# Editing a minibinder for a Knr4/Smi1-like protein

The starting design is an 83-residue minibinder that lays its third and fourth helices against a Knr4/Smi1-like domain-containing protein from Prosthecobacter.

Target: MKVHPLTTDLQWDAEAPATAADLRALAAATPYALPEAYLDWLRRGNGGDGPISLDPGWLVCWCAEDVPVANAEYGVPFLAPGFWAFGSNGREELLAFDFRSSPAAIVMLPLEGLAPEEAIRLTPSFEEFLELAFQREG

Starting design: MSKFLEFILELFQEYADERQLRELRALIEELAETGAVEIYGDIYEPIYDFVEENPEGGELLREFLREHQGEFFERWRRRRRRR

Co-folded model of the target and the binder:
């Protein structure tokens, strides 16, 4: 089944699927090999925003075409080398891949004092991030 | 034009050589004309080289980014999503 994990169980506002062209452009715009789990996630829905079960409690996942613009405008490659943002909590932190490890961990990067040493680790991989963020309550 | 791209051009004008400036300007103009975001991948490398070669320019870039974090992007993103 290709249904976005939380479109029916939580108030996740997902977009139409990312196209192959969208994902090729994103791959070309970043020096990192993005996790396949993240690319598959975008193929199911090209971004979105809504509540999640993991701290920070809210996820804004940028659509593929916005990601390179966001990283440049927030200055992630220059203020936090080794990181690549894919979204935010809609407030004061970005959500990012930490490519200083393999597989890339998922972290929050506070906008105030954005730097590698300020990263707050959330999960060891994007797969685990999705599992914890979109847990279903029975 | 994004504030980040405007500012980096100003820094290149001040600290970079003429060839570096010409190459970066051409990339930024192509990005503005086409909207092809993959061009950011071509833009980051000259900026990394610039920052490494020009520590003062690099620190000014970081100060700018800390001051103007994401401001343009959030306005730009909202306008696109209102379609």
């Amino acid at each position: 089944m290709k249904v976005h994990p939380l479109t029916t169980d939580l108030q996740w506002d997902a977009e139409a699927p990312a196209t192959a062209a969208d994902l090729r452009a994103l791959a070309a715009a970043t020096p990192y090999a993005l996790p396949e789990a993240y690319l598959d996630w975008l193929r199911r829905g090209n971004g979105g925003d809504g509540p999640i079960s993991l701290d920070p409690g809210w996820l804004v996942c940028w659509c593929a075409e916005d990601v390179p613009v966001a990283n440049a405008e927030y200055g992630v490659p220059f203020l936090a080398p080794g990181f690549w943002a894919f979204g935010s909590n809609g407030r004061e932190e970005l959500l990012a891949f930490d490519f200083r490890s393999s597989p890339a961990a998922i972290v929050m990067l506070p906008l105030e004092g954005l730097a590698p040493e300020e990263a707050i680790r959330l999960t060891p991989s994007f797969e685990e991030f999705l599992e914890l963020a979109f847990q279903r309550e029975g | 034009m994004s504030k980040f791209l405007e500012f980096i051009l100003e820094l290149f004008q001040e600290y970079a050589d003429e060839r570096q400036l010409r190459e970066l300007r051409a990339l930024i103009e192509e990005l503005a004309e086409t909207g092809a975001v993959e061009i950011y991948g071509d833009i980051y490398e000259p900026i990394y080289d610039f920052v490494e070669e020009n520590p003062e320019g690099g620190e000014l870039l970081r100060e700018f980014l800390r001051e103007h974090q994401g401001e343009f992007f959030e306005r730009w993103r909202r306008r696109r999503r209102r379609r």

The binder's Y40, Y44, I47 and Y48 cover a largely nonpolar patch formed by the target's P68, V69, A72, P77 and F78. Helix 4 runs past the target's Y74 and L79, and arginines in the binder's tail pair with acidic residues.

All structures and binding effects here are computed, not measured in a laboratory. Each mutant is made from, and compared with, the best design so far, called the working design.

## 1. What do F4K and E74F do together?

Prediction: The mutant is a much poorer predicted binder, with no reliable pose. The binder's F4, in helix 1, normally rests on the target's A72 and F78, while its E74, in helix 4, hydrogen-bonds to the target's Y74. Charge on a nonpolar patch or the missing bond could be responsible.

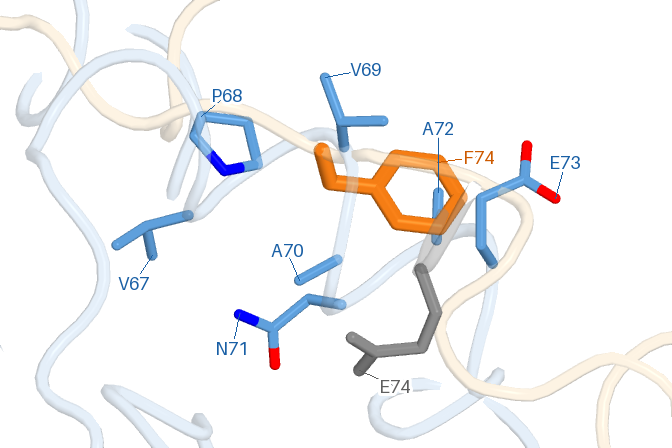
E74F overlaid on the earlier pose near target residues V67 to E73, with the old side chain gray, the new one orange and the target blue. These views use one predicted model apiece and draw its polar contacts as dashes; a bond that most other predictions lack is treated as absent in the text.

## 2. How does Q69L with F73G fare?

Prediction: This pair makes a poorer predicted binder. In helix 4, leucine 69 keeps contact with the target's L111 and adds Y74. Glycine 73, however, gives up a ring that spanned the target's W62, D66, V69, A70, E73 and Y74. The binder's W76 picks up some of that surface, but polar contacts disappear elsewhere, and neither edit can be singled out.

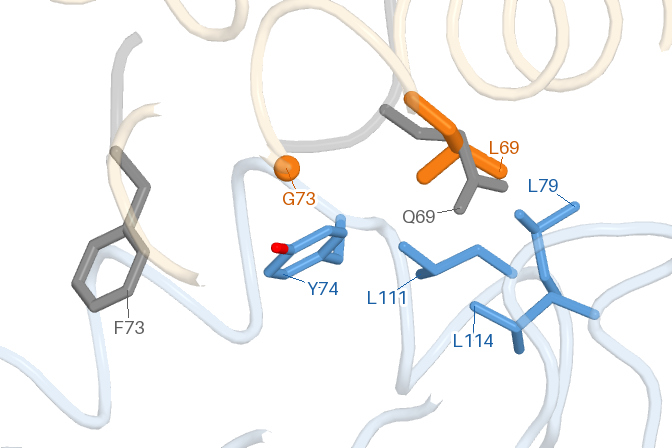
F73G and Q69L near the target's Y74, L79 and L111, with the old binder overlaid on the new pose.

## 3. What happens with I47F?

Prediction: A much poorer predicted binder results. Isoleucine 47, in helix 3, sits against the target's F78; with phenylalanine there, no dependable pose emerges. Both are hydrophobic, so the ring's size or shape is the likely obstacle.

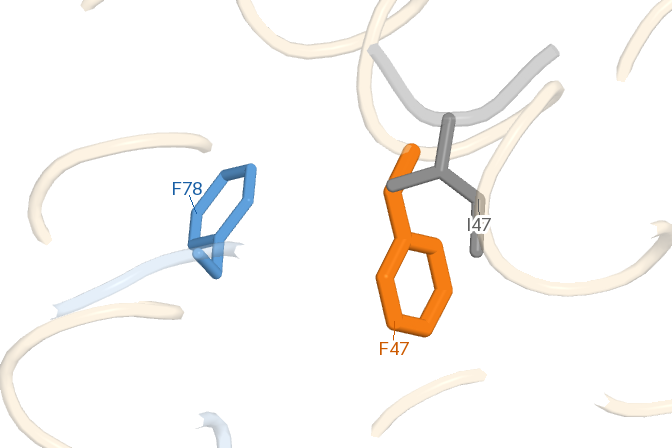
I47F beside the target's F78.

## 4. What is the effect of Y40K plus Y48G?

Prediction: The mutant is a far poorer predicted binder and cannot be placed with confidence. Helix 3 loses two rings: Y40 covered the target's P68, V69 and A72, and Y48 lay on P77 and F78, hydrogen-bonding to the P77 backbone. Either loss could undermine the nonpolar interface.

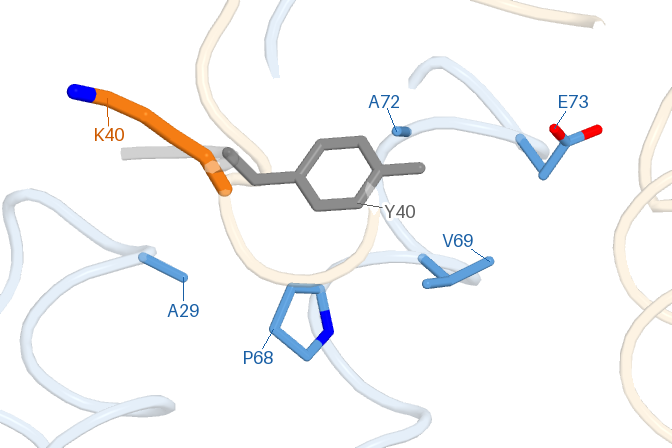
Y40K near the target's P68, V69 and A72.

## 5. Where do Y44I and L65I lead?

Prediction: They give a better predicted binder, which becomes the working design. In helix 3, isoleucine 44 gives up tyrosine's hydrogen bonds to the target's P68 and A72 backbone but still meets P77, F78 and W84. In helix 4, residue 65 moves from the target's G75, F78 and L79 to Y74.

The pose shifts, letting the binder's Q69 hydrogen-bond to the target's L111 backbone and its F72 reach the target's Y74. This reseating may explain the gain, which belongs to the pair.

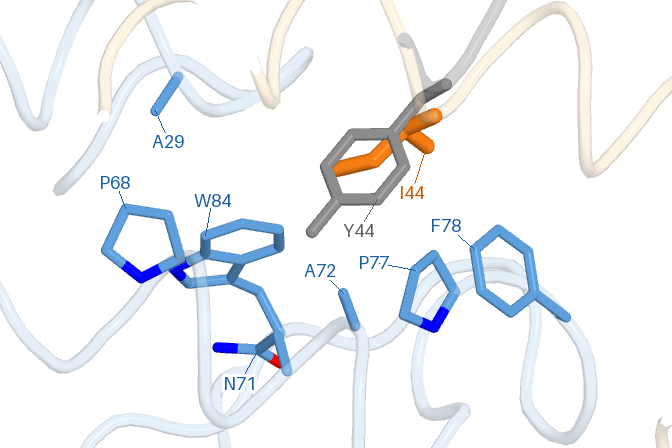
Y44I among the target's A72, P77, F78 and W84.

## 6. What does E38G do?

Prediction: It makes a much poorer predicted binder. The binder's E38, in helix 3, leans on the target's A25 and A28, which glycine hardly reaches. Glutamate's carbon chain probably supplies useful packing, and glycine may also loosen the helix.

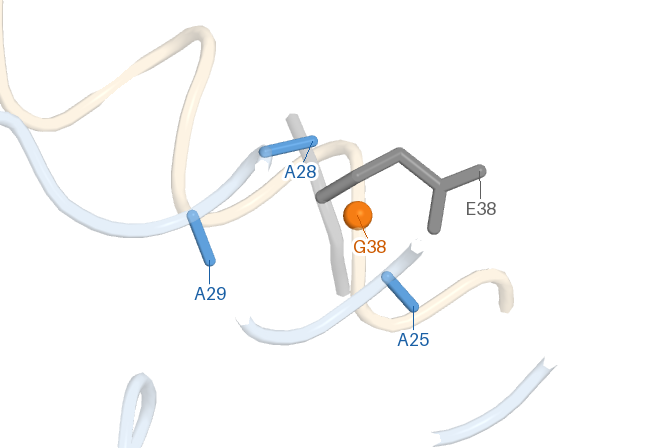
E38G opposite the target's A25, A28 and A29.

## 7. How does G41N compare?

Prediction: This mutant is a far poorer predicted binder. Glycine 41 lets helix 3 form a backbone-to-backbone hydrogen bond with the target's A29. Asparagine replaces that with side-chain contacts to the target's A29, T30 and P31, and the binder's I44 loses the target's W84. The added bulk seems to prevent a close approach.

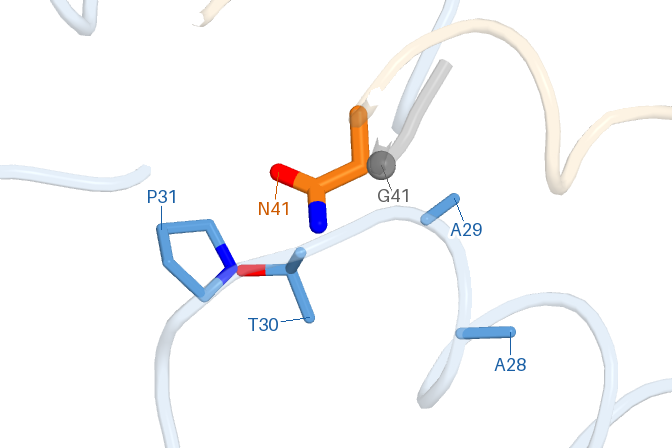
G41N beside the target's A29, T30 and P31.

## 8. What follows from E38L with I44Y?

Prediction: The result is a much poorer predicted binder. Leucine 38 only grazes the target's A28. Tyrosine 44 regains its bonds to the target's P68 and A72 backbone, but the pose shifts and helix 4 loses contacts with the target's L111, Y74 and G90. Local hydrogen bonds may come at the expense of the wider fit, though either edit could be the cause.

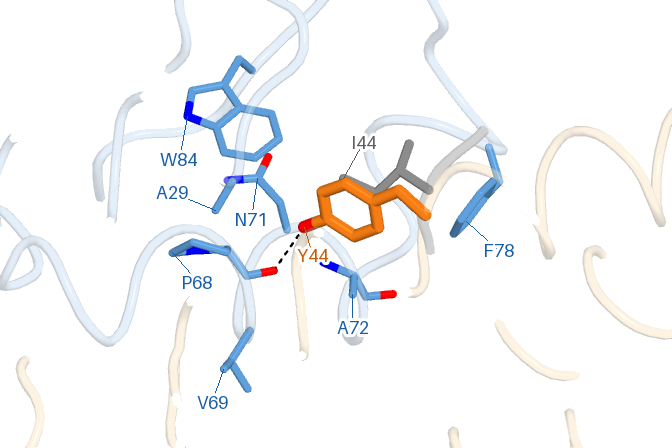
I44Y near the target's P68, A72, F78 and W84.

## 9. What about Y48W?

Prediction: The mutant is about as good a predicted binder as the working design, and is not kept. In helix 3, tyrosine 48 touches the target's F78 and P81. Tryptophan keeps F78, reaches P31, Y32 and P77, and bonds to the P77 backbone. Meanwhile the binder's I65 loses the target's Y74, so gains and losses may cancel.

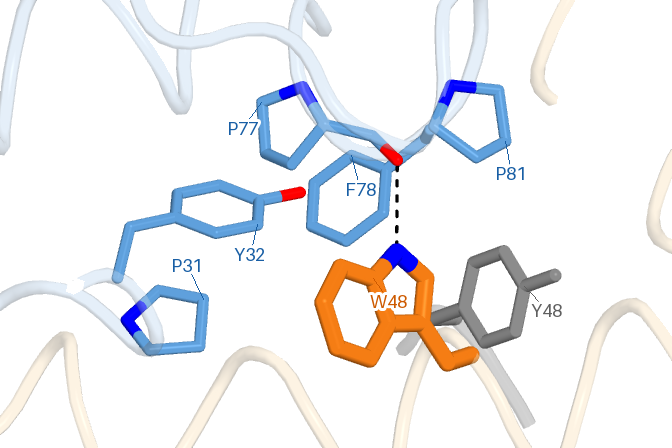
Y48W among the target's P31, Y32, P77, F78 and P81.

## 10. What difference does R66Q make?

Prediction: It yields a better predicted binder and is carried forward. Arginine 66, in helix 4, has no consistent partner in this pose, and glutamine only brushes the target's L111, E112 and G113. Farther away, the binder's R81 gains salt bridges to the target's D13 and E15. The contacts at position 66 do not themselves explain the gain.

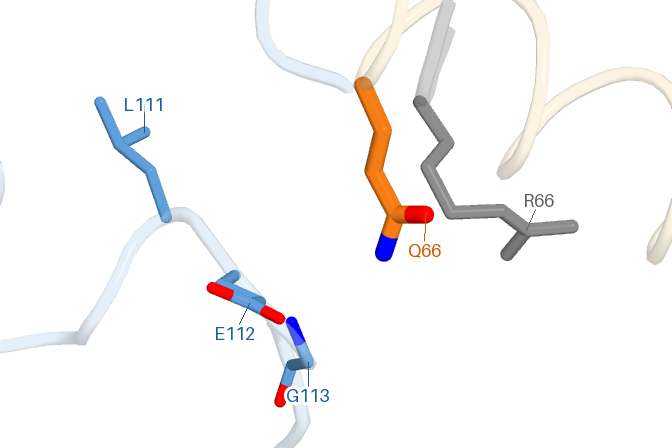
R66Q near the target's L111, E112 and G113.

## 11. How do G70E and W76L fare together?

Prediction: They produce a far poorer predicted binder with no trustworthy pose. Both lie in helix 4, where G70 makes no lasting contact but W76 spreads across the target's W62, D66, V69, A70 and Y74. Leucine probably cannot cover that area, although the new glutamate may also contribute.

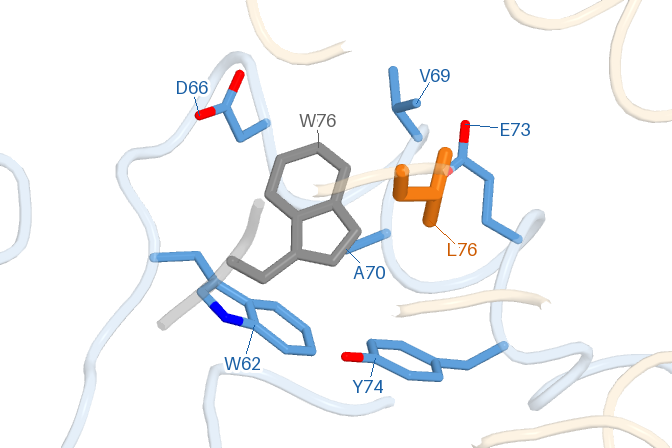
W76L overlaid on the earlier pose, near the target's W62, D66, V69, A70 and Y74.

## 12. What does F73G do alone?

Prediction: The mutant is a poorer predicted binder. The binder's F73 now rests on the target's G90 and R91. Glycine keeps the backbone hydrogen bond to the target's Y74 but loses that packing. The binder's R77 moves in, while its R78 loses salt bridges to the target's D13 and D49. The ring appears helpful, though a pose survives without it.

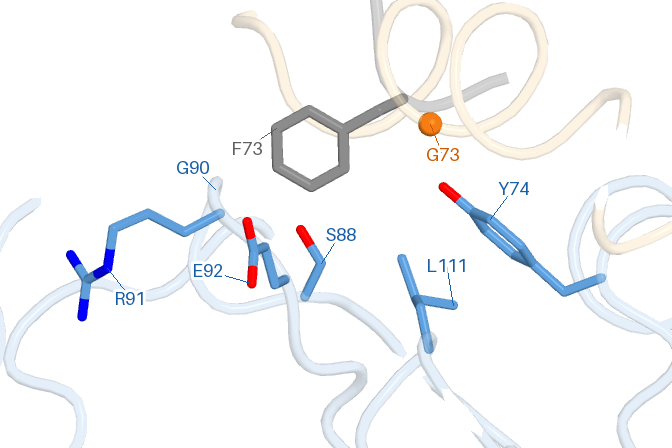
F73G near the target's Y74, G90 and R91.

## 13. What comes of R62K plus F72I?

Prediction: A much poorer predicted binder emerges, with its placement uncertain. In helix 4, R62 lies along the target's L79 and bonds to the L114 backbone, while F72 sits on the target's E73 and Y74. Lysine keeps the charge and isoleucine the hydrophobicity, but either change of shape could spoil the fit.

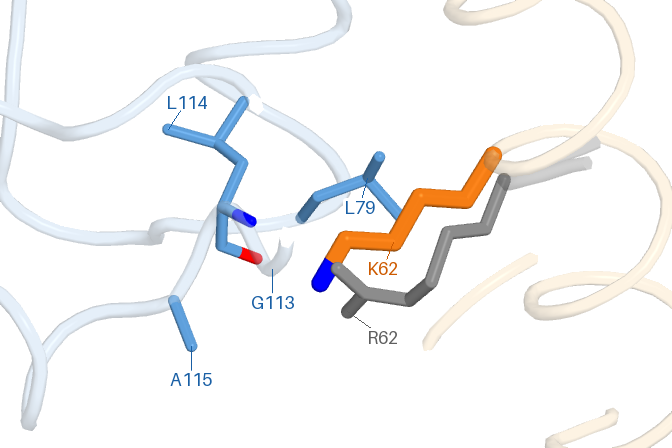
R62K overlaid on the earlier pose, near the target's L79 and L114.

## 14. What does F72I do alone?

Prediction: This too is a much poorer predicted binder, again without a reliable pose. A branched side chain apparently cannot replace the flat ring against the target's E73 and Y74. This edit could account for the previous result, leaving the effect of R62K unknown.

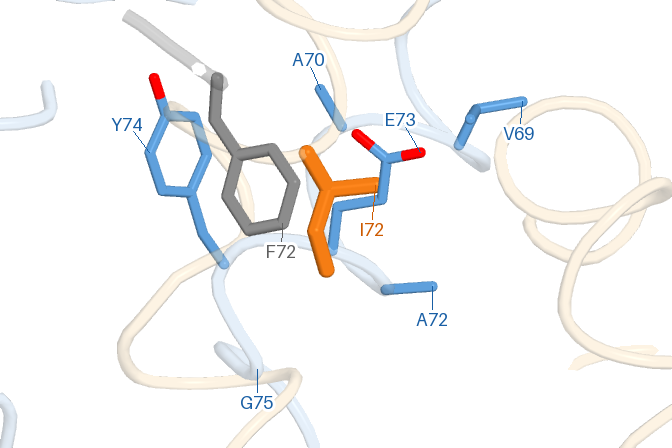
F72I overlaid on the earlier pose, near the target's E73 and Y74.

## 15. What is the effect of Q69L by itself?

Prediction: The mutant is a far poorer predicted binder, and no convincing pose is found. The binder's Q69 both touches the target's L111 and hydrogen-bonds to its backbone, a bond leucine's side chain cannot make. The starting design lacked that bond, which may be why mutant 2 kept a pose despite carrying Q69L.

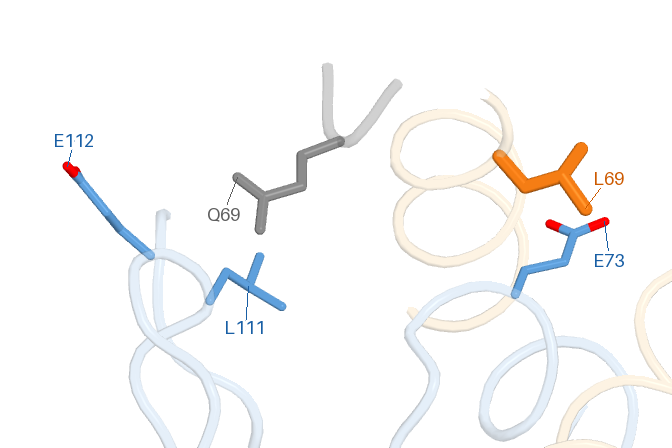
Q69L overlaid on the earlier pose, near the target's L111 and E112.

## 16. What happens when Y48N joins Q69L?

Prediction: The pair is also a far poorer predicted binder with no dependable pose. Asparagine 48 removes the ring that met the target's F78 and P81, and leucine 69 again cannot bond to the target's L111. Since Q69L alone does this much harm, the contribution of Y48N is unclear.

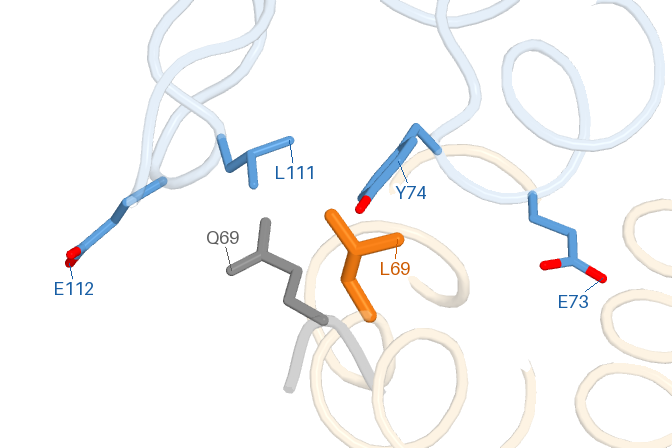
Q69L overlaid on the earlier pose, near the target's Y74, L111 and E112.

## What this target wants from a binder

The best design is mutant 10, carrying Y44I, L65I and R66Q. It is a far better predicted binder than the starting design, with a confidently modelled interface.

Final design: MSKFLEFILELFQEYADERQLRELRALIEELAETGAVEIYGDIIEPIYDFVEENPEGGELLREFIQEHQGEFFERWRRRRRRR

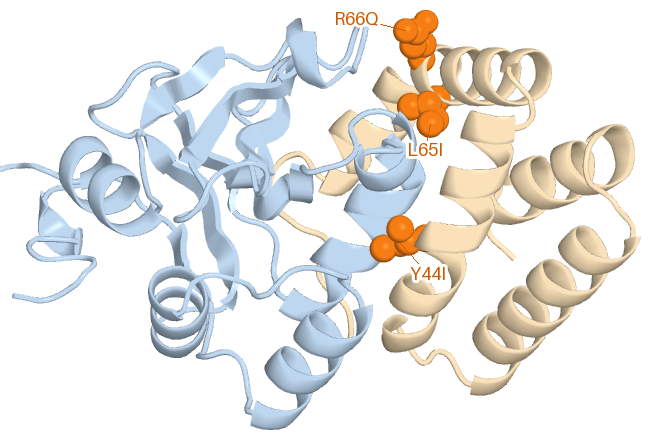
The final complex, with the target pale blue, the binder pale orange and side chains that differ from the start as orange spheres.

On binder helix 3, the predictions favor glutamate over glycine at 38, glycine at 41 beside the target's A29, and isoleucine over phenylalanine at 47 against the target's F78. Tyrosine and tryptophan serve equally at 48. Isoleucines at 44 and 65 are favored as a pair.

On helix 4, they favor glutamine at 66, a hydrogen-bonding glutamine at 69 for the target's L111 backbone, and rings at 72 and 73 on either side of the contact with the target's Y74. The binder's F4, Y40, R62 and W76 also carry the interface, though they were changed only in paired edits. Tail arginines complement the target's acidic D13, E15 and D49.

The predictions argue against adding bulk at 41 or 47, stripping side chains from 38 or 73, and putting aliphatic residues at 69 or 72.